Client: The target is a DUF5675 family protein from Fibrobacter.

Target sequence: MKFKRIHINIERKIFLPDRTIGWMKISREYLDTDLKTWRSREYDPQGHFVCYTMEPTVRTGPKVPGKTAIPAGTYQCIITHSKRFQRPLPLILNVPGFAGVRIHGGNRPEDTQGCILAAFKHDEKSNIIYQNATSKVIEYMTEDYNEATLTIINKR

Starting minibinder: MTLEEALRLLERQGFDPEIYRGFRKARRELVRLIEAGDAEAAEKIYRRLRRYNRKDRAWLAKQ

Predicted starting complex, target first:
């Protein structure tokens, strides 16, 4: 195994009026120089579970700035320094109608401001997430030169 | 934000965007060479990709 690509897969599972809770799975593809093929070592094709996510609510009507989840679909992510958070964070590219969408830490819907929160734990009664998982996501992305594909699916 | 806009941001943050562009070009060439069965040339490109990874990690560590 010689070369890796990183795929982040978010399955949105809980749809609430002010938030969307999802599962983030991460898969790796390997380019095998001897076999001329991309291979996966993941048991699940979408990868293994890494953390929970929280986004704003998914809307079918007009966007509400800072309170609307980005469209489901496939995006490219890279790491850039966030002036707001004073650290490197994933940045999601080419989101139609949105700017500056990142993956970062947070616990509650108010923390999203249109972004994707990542945390290792989810309290099912309150639908709060906790134990910031952002550094783990970045660790995976460094395996693919600070980038990843991101696929978001609505799993109603 | 587009990739080119994000690369301009990275440049302002001290990351040479030509390293990123060189990496992406090398990745495409690696895939082509492996599919063509040219393992020796593919190995040379793979070594170049590893140098880019070290630079990326060094930049990340400074942020």
């Amino acid at each position: 195994m010689k070369f890796k690509r990183i795929h982040i897969n978010i399955e949105r599972k809980i749809f609430l009026p002010d938030r969307t809770i999802g599962w983030m799975k991460i898969s790796r593809e390997y380019l095998d120089t001897d076999l001329k093929t991309w291979r996966s070592r993941e048991y699940d094709p979408q990868g293994h579970f890494v953390c929970y996510t929280m986004e704003p609510t998914v809307r079918t009507g007009p966007k509400v700035p800072g309170k609307t989840a980005i469209p489901a679909g496939t995006y490219q992510c890279i790491i850039t320094h966030s002036k707001r958070f004073q650290r490197p964070l994933p940045l999601i590219l080419n989101v139609p109608g949105f700017a500056g969408v990142r993956i970062h830490g947070g616990n509650r819907p108010e923390d999203t401001q249109g972004c994707i929160l990542a945390a290792f734990k989810h309290d099912e009664k309150s639908n709060i997430i906790y134990q910031n998982a952002t550094s783990k996501v970045i660790e995976y992305m460094t395996e693919d030169y600070n980038e990843a594909t991101l696929t978001i699916i609505n799993k109603r | 934000m587009t990739l080119e806009e994000a690369l301009r941001l990275l440049e302002r943050q001290g990351f040479d965007p030509e390293i990123y562009r060189g990496f992406r070009k090398a990745r495409r060439e690696l895939v082509r060479l492996i599919e063509a069965g040219d393992a020796e040339a593919a190995e040379k490109i793979y070594r170049r990709l590893r140098r880019y990874n070290r630079k990326d990690r060094a930049w990340l560590a400074k942020q």

Consultant: Every effect on binding I describe, like every structure, comes from computation rather than experiment.

Client: What does L30I do? Binder L30, in the second helix, rests against target L31.

Consultant: It is expected to reduce affinity sharply, and no reliable binding pose emerges. Isoleucine branches closer to the backbone than leucine, which may disturb the fit in this setting. The starting design remains the current lead.

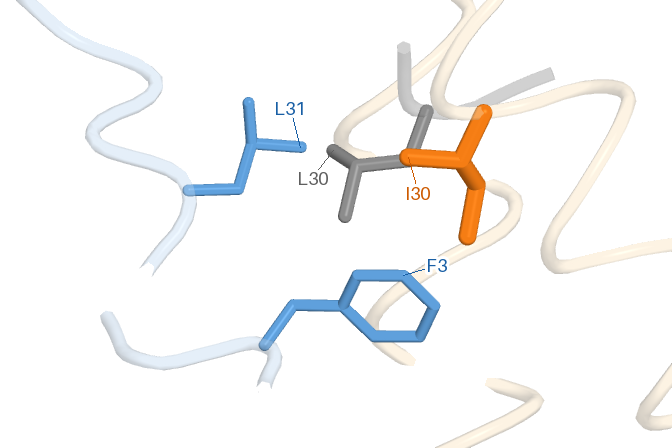
L30I near target F3 and L31, with the old side chain gray, the new one orange and target residues blue. The close-ups each come from a single predicted structure, whose polar contacts are dashed; only those that persist from model to model count as bonds in the text.

Client: How about Q13D with I34H? Q13, in the binder's first helix, touches target H81 and hydrogen-bonds to its backbone, while I34 lies against target L31 and K36.

Consultant: This variant is predicted to bind far more weakly, with no dependable pose. It gives up a hydrogen-bond donor and a hydrophobic side chain together, so I cannot separate their effects.

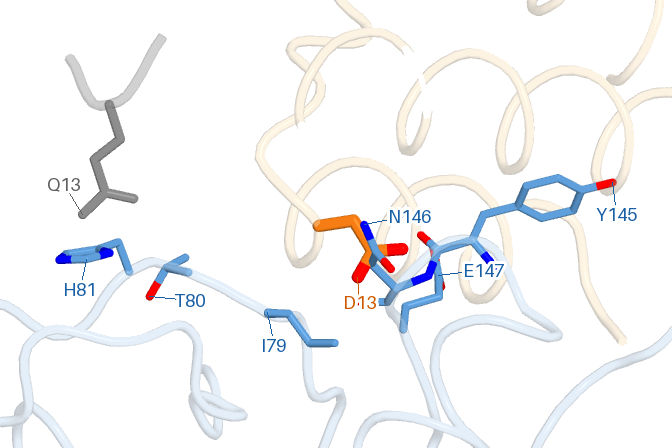
Q13D overlaid on the lead's pose, near target T80 and H81.

Client: Suppose F23Q joins Q13D and I34H. The binder's F23 ring sits against target F3 and Y145.

Consultant: The predicted effect is strongly negative, and the placement is again uncertain. The other two substitutions already fared badly together, so this says little about glutamine at 23.

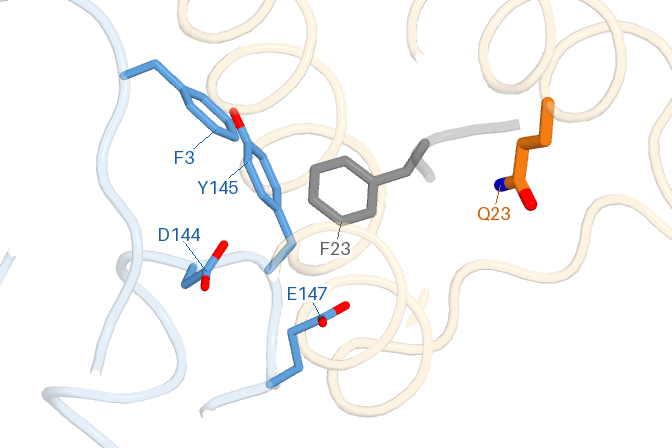
F23Q overlaid on the lead's pose, near target F3 and Y145.

Client: And M1F, F23P and R27E? Binder M1 makes a backbone hydrogen bond with target N94, and F23 meets target F3 and Y145. R27 touches target F3 and forms salt bridges with D144 and E147, though it lies near the positive R5.

Consultant: Expect a large loss of affinity, with no trustworthy pose. Proline could distort the second helix, and glutamate would face acidic target residues, but neither is tested alone.

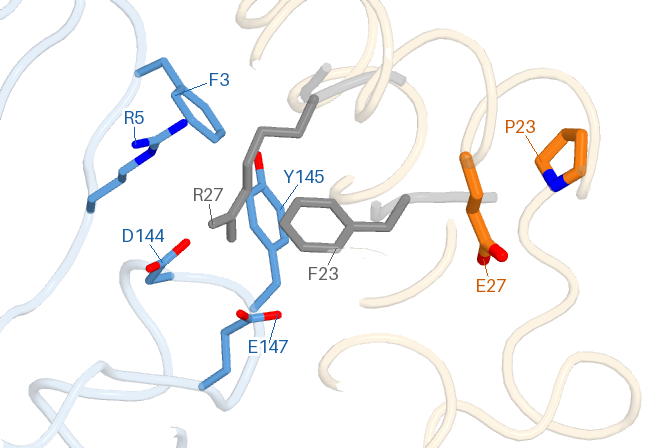
R27E and F23P overlaid on the lead's pose, near target F3, D144, Y145 and E147.

Client: What about just Q13E, at the contact with target H81?

Consultant: Much weaker binding is predicted, without a settled pose. Glutamate keeps glutamine's shape but cannot donate a hydrogen bond, so this design may depend on that link to the target backbone.

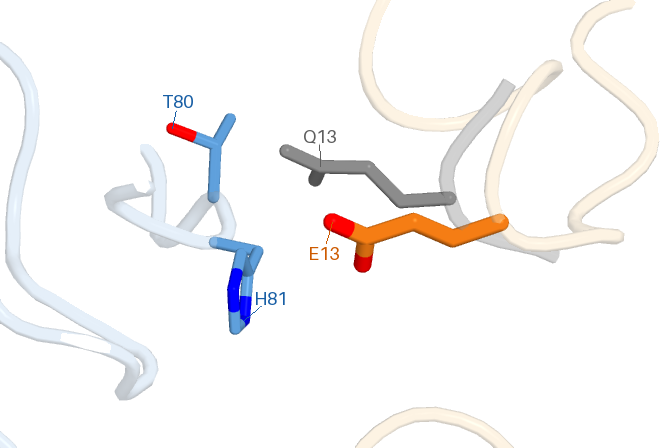
Q13E beside target T80 and H81.

Client: Take M1Q, R27K and I34Y. These positions meet target N94, the acidic D144 and E147, and L31 and K36, respectively.

Consultant: Together they are expected to reduce affinity greatly, and the complex cannot be placed with confidence. Lysine keeps the charge but lacks arginine's broad hydrogen-bonding tip, though either other substitution could be responsible.

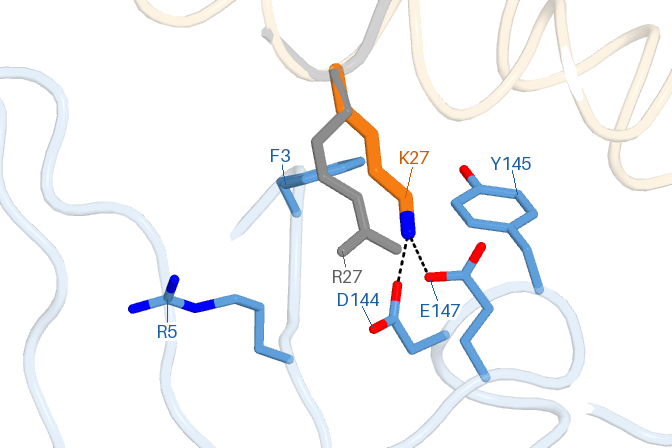
R27K near target F3, R5, D144 and E147.

Client: Does E35I matter? Binder E35, in the second helix, has no lasting contact with the target.

Consultant: It does: the predicted effect is strongly negative, and no clear pose remains. The contacts do not explain this.

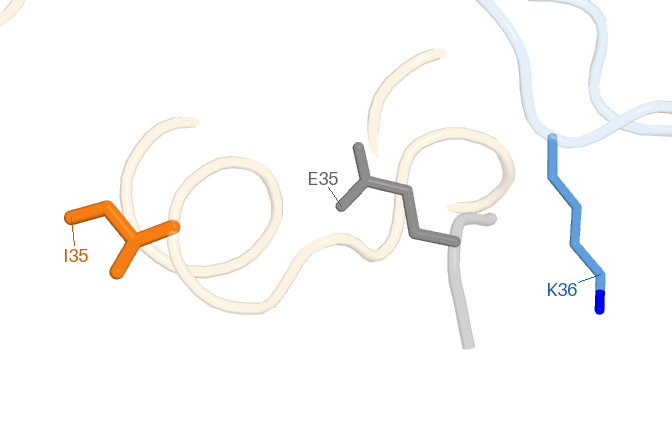
E35I overlaid on the lead's pose, near target K36.

Client: What happens with L9A and L10M? Both binder leucines lean on target T80 from the first helix.

Consultant: The variant is predicted to bind much more weakly, in no well-defined position. Short alanine and flexible methionine may cover this target strand less snugly than the leucines.

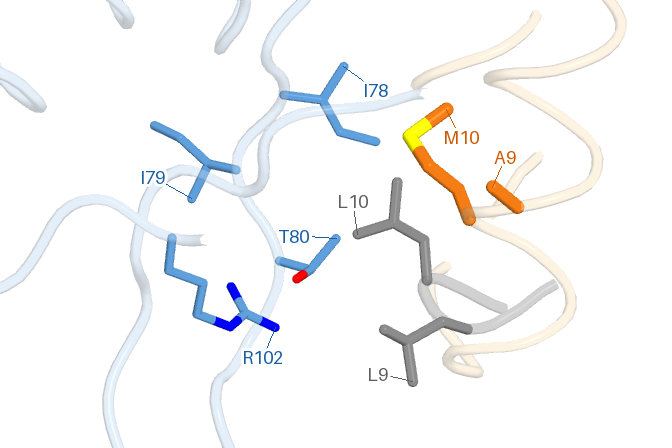
L9A and L10M overlaid on the lead's pose, near target I78, I79 and T80.

Client: Consider A6I, Q13E and F23Q. Binder A6 only grazes target I78, T80, L91 and L93. Q13 bonds to target H81, and F23 meets F3 and Y145.

Consultant: Affinity is expected to fall steeply, with no credible pose. Q13E did that alone, so the other two cannot be judged here.

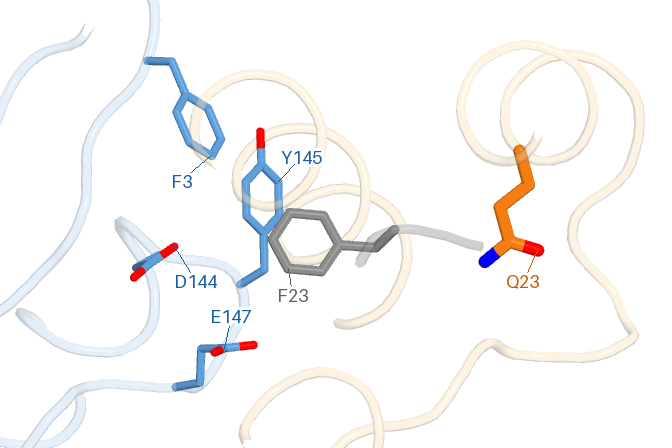
F23Q overlaid on the lead's pose, near target F3, D144 and Y145.

Client: And L10Y alone, replacing a leucine against target T80?

Consultant: The prediction is for far weaker binding and an unresolved pose. A rigid ring with a hydroxyl may not fit the space leucine fills. The starting design is still the current lead.

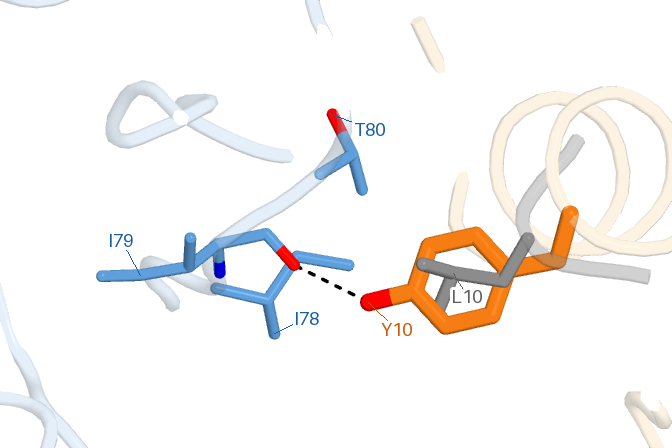
L10Y beside target I78, I79 and T80.

Client: What about L30I, I34H and D56F? L30 and I34 both contact target L31, and I34 also meets K36. D56, in the binder's third helix, just brushes target Y145 and N146.

Consultant: This variant is expected to enhance affinity greatly and becomes the current lead, with all three carried forward. Binder F56 settles against target I79 and N146, I30 meets F3, and H34 stays on L31. Binder N53 gains contact with target D144, while R27 loses its salt bridge to D144 and W59 leaves T80.

Burying an aromatic ring where aspartate offered little is a plausible reason, but D56F is never tested alone. L30I was unfavorable by itself, so its context evidently matters.

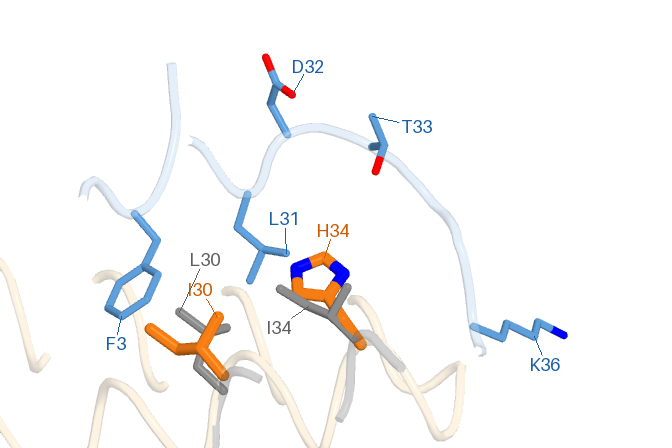
I34H and L30I near target F3, L31, T33 and K36.

Client: From that lead, what do Q13S and A36N do? Q13 still bonds to target H81, and binder A36 makes no persistent contact.

Consultant: The predicted effect is heavily negative, leaving no reliable pose. Serine may be too short to reach H81, and asparagine suits helices less well than alanine. Either could contribute.

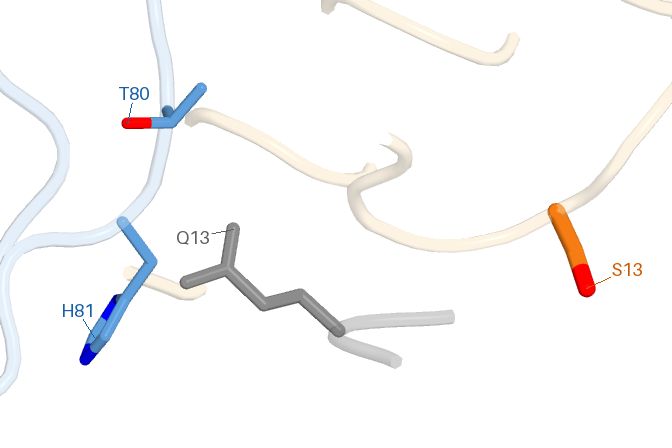
Q13S overlaid on the lead's pose, near target T80 and H81.

Client: How do L10F, A36L and L49N fare? L10 rests on target T80, A36 has no steady partner, and L49, in the third helix, touches target F3.

Consultant: They are expected to reduce affinity substantially, and the pose is uncertain. L10F echoes the trouble with tyrosine there, while L49N puts a polar group at a hydrophobic contact. Their shares are unknown.

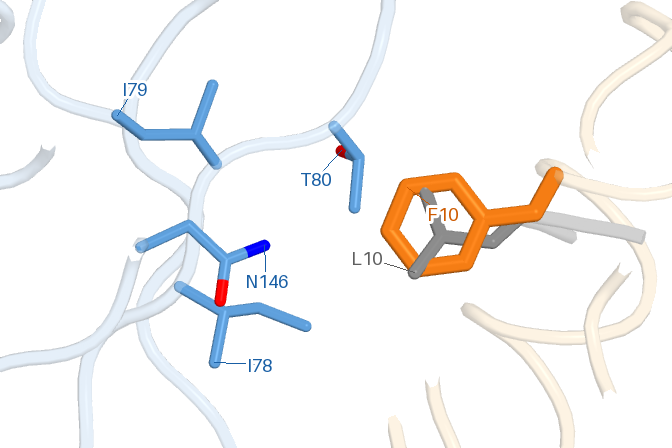
L10F near target I78, I79, T80 and N146.

Client: What of M1T with Y20N? Binder M1 bonds through its backbone to target N94. Y20 lies against target I78 and hydrogen-bonds to E147 and the N146 backbone.

Consultant: Binding is predicted to be far weaker, with no convincing pose. Asparagine probably cannot replace both tyrosine's ring and its far-reaching hydroxyl, although M1T may also cost something.

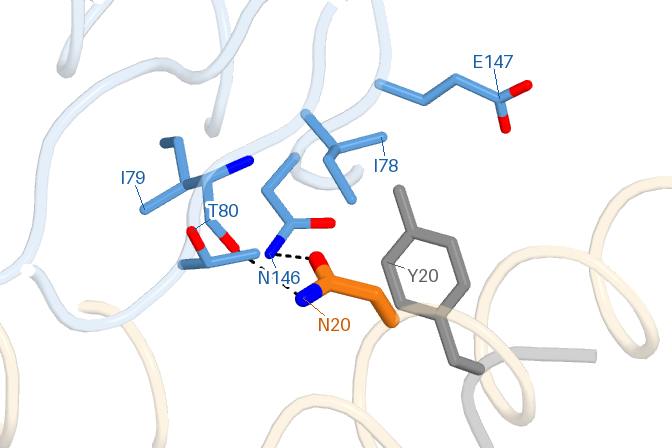
Y20N near target I78, N146 and E147.

Client: And Y20S, V31W and L60V? Y20 has those same partners, binder V31 skims target F3 and L31, and L60 sits against target P88.

Consultant: A large drop in affinity is expected, again without a dependable pose. Serine removes the ring, tryptophan may crowd its neighbors, and valine may fall short of P88. None is isolated, and the current lead stands.

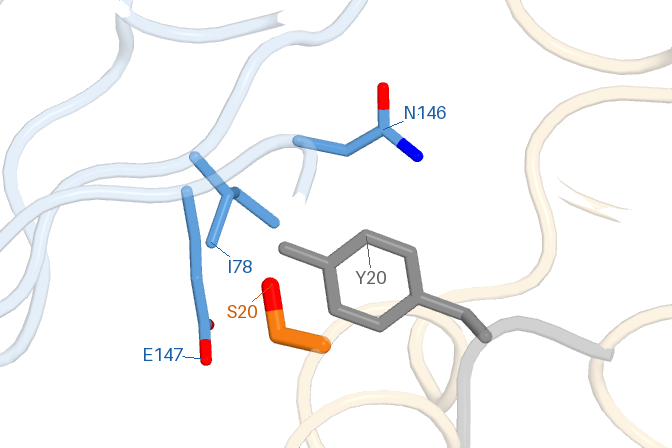
Y20S overlaid on the lead's pose, near target I78, N146 and E147.

Client: What does F23Q do by itself? In the current lead, F23 makes only glancing contact with target Y145 and N146.

Consultant: It is predicted to bind more tightly, so this variant becomes the current lead. Q23 hydrogen-bonds to target N146. Binder R27 now touches and hydrogen-bonds to target Y145, and N53 bonds to the D144 backbone. An amide seems to suit this polar loop better than an underused ring. Its earlier appearances were on the starting design, alongside substitutions that were unfavorable without it.

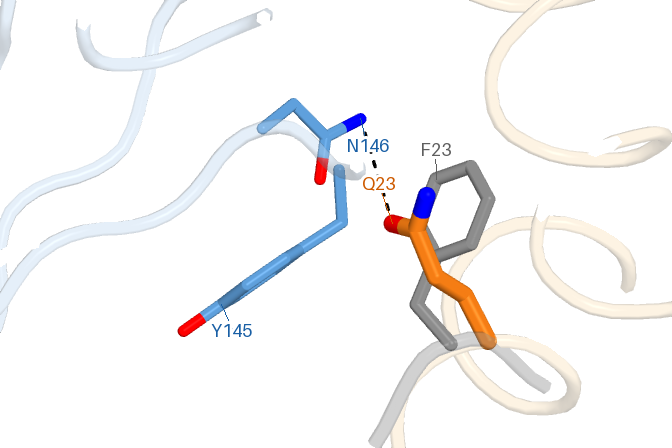
F23Q beside target Y145 and N146.

Client: How about H34Q, E43M and R57I? H34 touches target L31 and T33, E43 forms a salt bridge with target K2, and R57 hydrogen-bonds to the target's T142 backbone.

Consultant: The predicted effect is negative, so the lead is unchanged. Q34 meets target L31, L35 and K36, bonding to the K36 backbone. M43 touches target L35, and I57 touches T142. Binder R27 gains contact with target E147 but loses its bond to Y145. The new contacts apparently do not repay the lost salt bridge and hydrogen bonds.

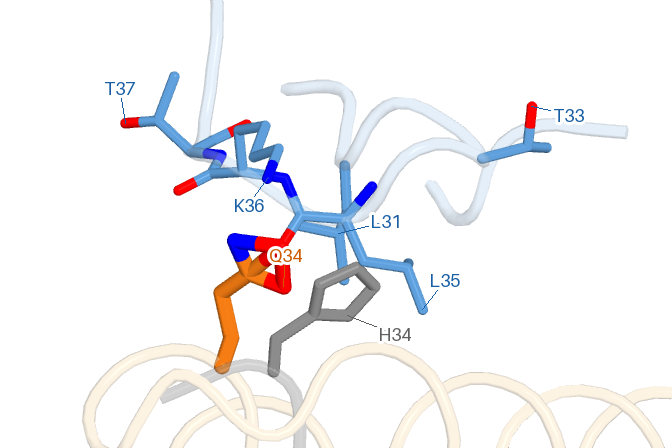
H34Q near target L31, T33, L35 and K36.

Client: Now L9F, Q23K and Y46L. L9 rests on target T80, and Q23 bonds to target N146. Y46 lies against target K2 and F3 and bonds to the K2 backbone.

Consultant: This variant is predicted to bind much more weakly and is set aside. F9 meets target K83, K23 touches Y145, and L46 contacts the target's M1 and F3. The hydrogen bonds from binder positions 23 and 46 vanish, as do those from Q13 to target H81 and R27 to Y145. That widespread loss probably matters, though no single substitution can be blamed.

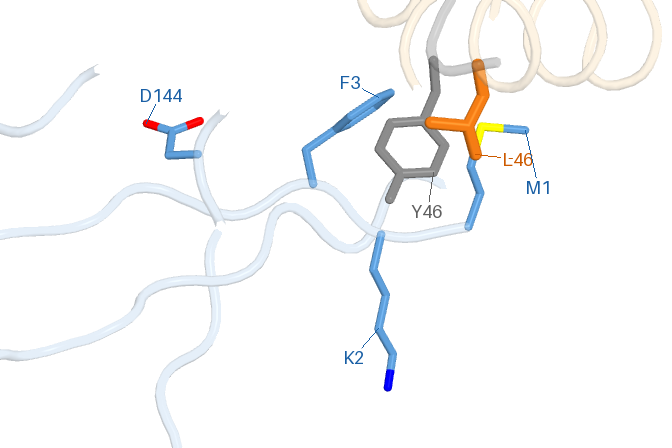
Y46L near target M1, K2, F3 and D144.

Client: What about Q13D with E35Q? Q13 touches target H81 and bonds to its backbone, while E35 has no regular partner.

Consultant: The pair is expected to enhance affinity and gives the new current lead. D13 still touches target H81, and binder R12 takes over the bond to its backbone. Q35 makes a backbone hydrogen bond with target K36, while binder M1 and A6 gain contacts with target L91 and I78. Q23 and R27 lose their earlier bonds to target N146 and Y145, although Q23 is modelled bonding to the N146 backbone.

R12 stepping in may explain why aspartate is tolerated here, but neither substitution can be credited alone.

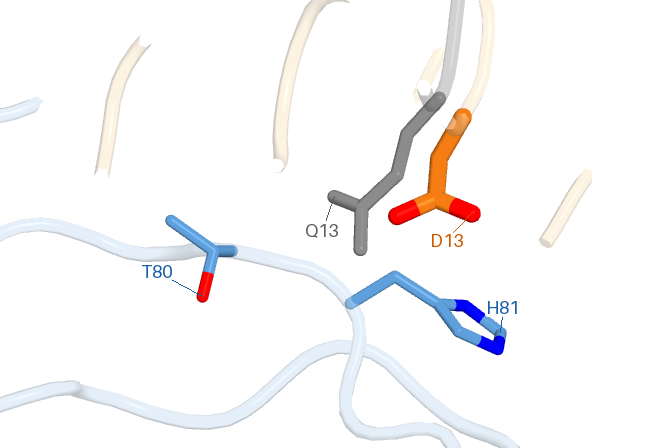
Q13D beside target T80 and H81.

Client: Which design comes out best overall?

Consultant: That one, carrying Q13D, F23Q, L30I, I34H, E35Q and D56F. It is predicted to bind far more tightly than the starting design, with a confidently modelled interface.

Its sequence is: MTLEEALRLLERDGFDPEIYRGQRKARREIVRLHQAGDAEAAEKIYRRLRRYNRKFRAWLAKQ

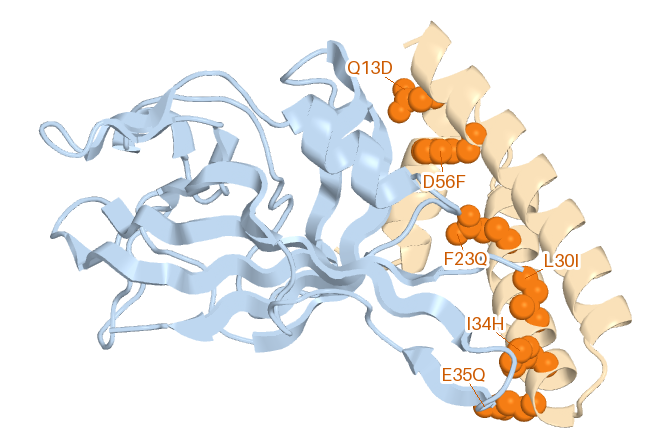
The whole final complex, with the target pale blue, the binder pale orange and side chains that differ from the start as orange spheres.

Client: So what does this target want from a binder?

Consultant: The predictions favor hydrophobic cover for the target's I78 to T80 strand: leucines at binder 9 and 10, tyrosine at 20 and phenylalanine at 56. Around target F3, they favor binder I30, Y46 and L49, with H34 against the nearby L31.

The target's T142 to E147 stretch suits polar partners: arginines at binder 24 and 27 for salt bridges to E147, and Q23, N53 and R57 for hydrogen bonds. The target's H81 backbone appears to want a donor, whether binder Q13 or R12.

The predictions argue against rings at binder 10, isoleucine at 35 and, less directly, small residues at 20, proline at 23, an acid at 27 or loss of the polar contacts at 43, 46 and 57. Most of that evidence comes from combined substitutions, and several that appear in unfavorable variants also belong to the best design, so each needs judging in its context.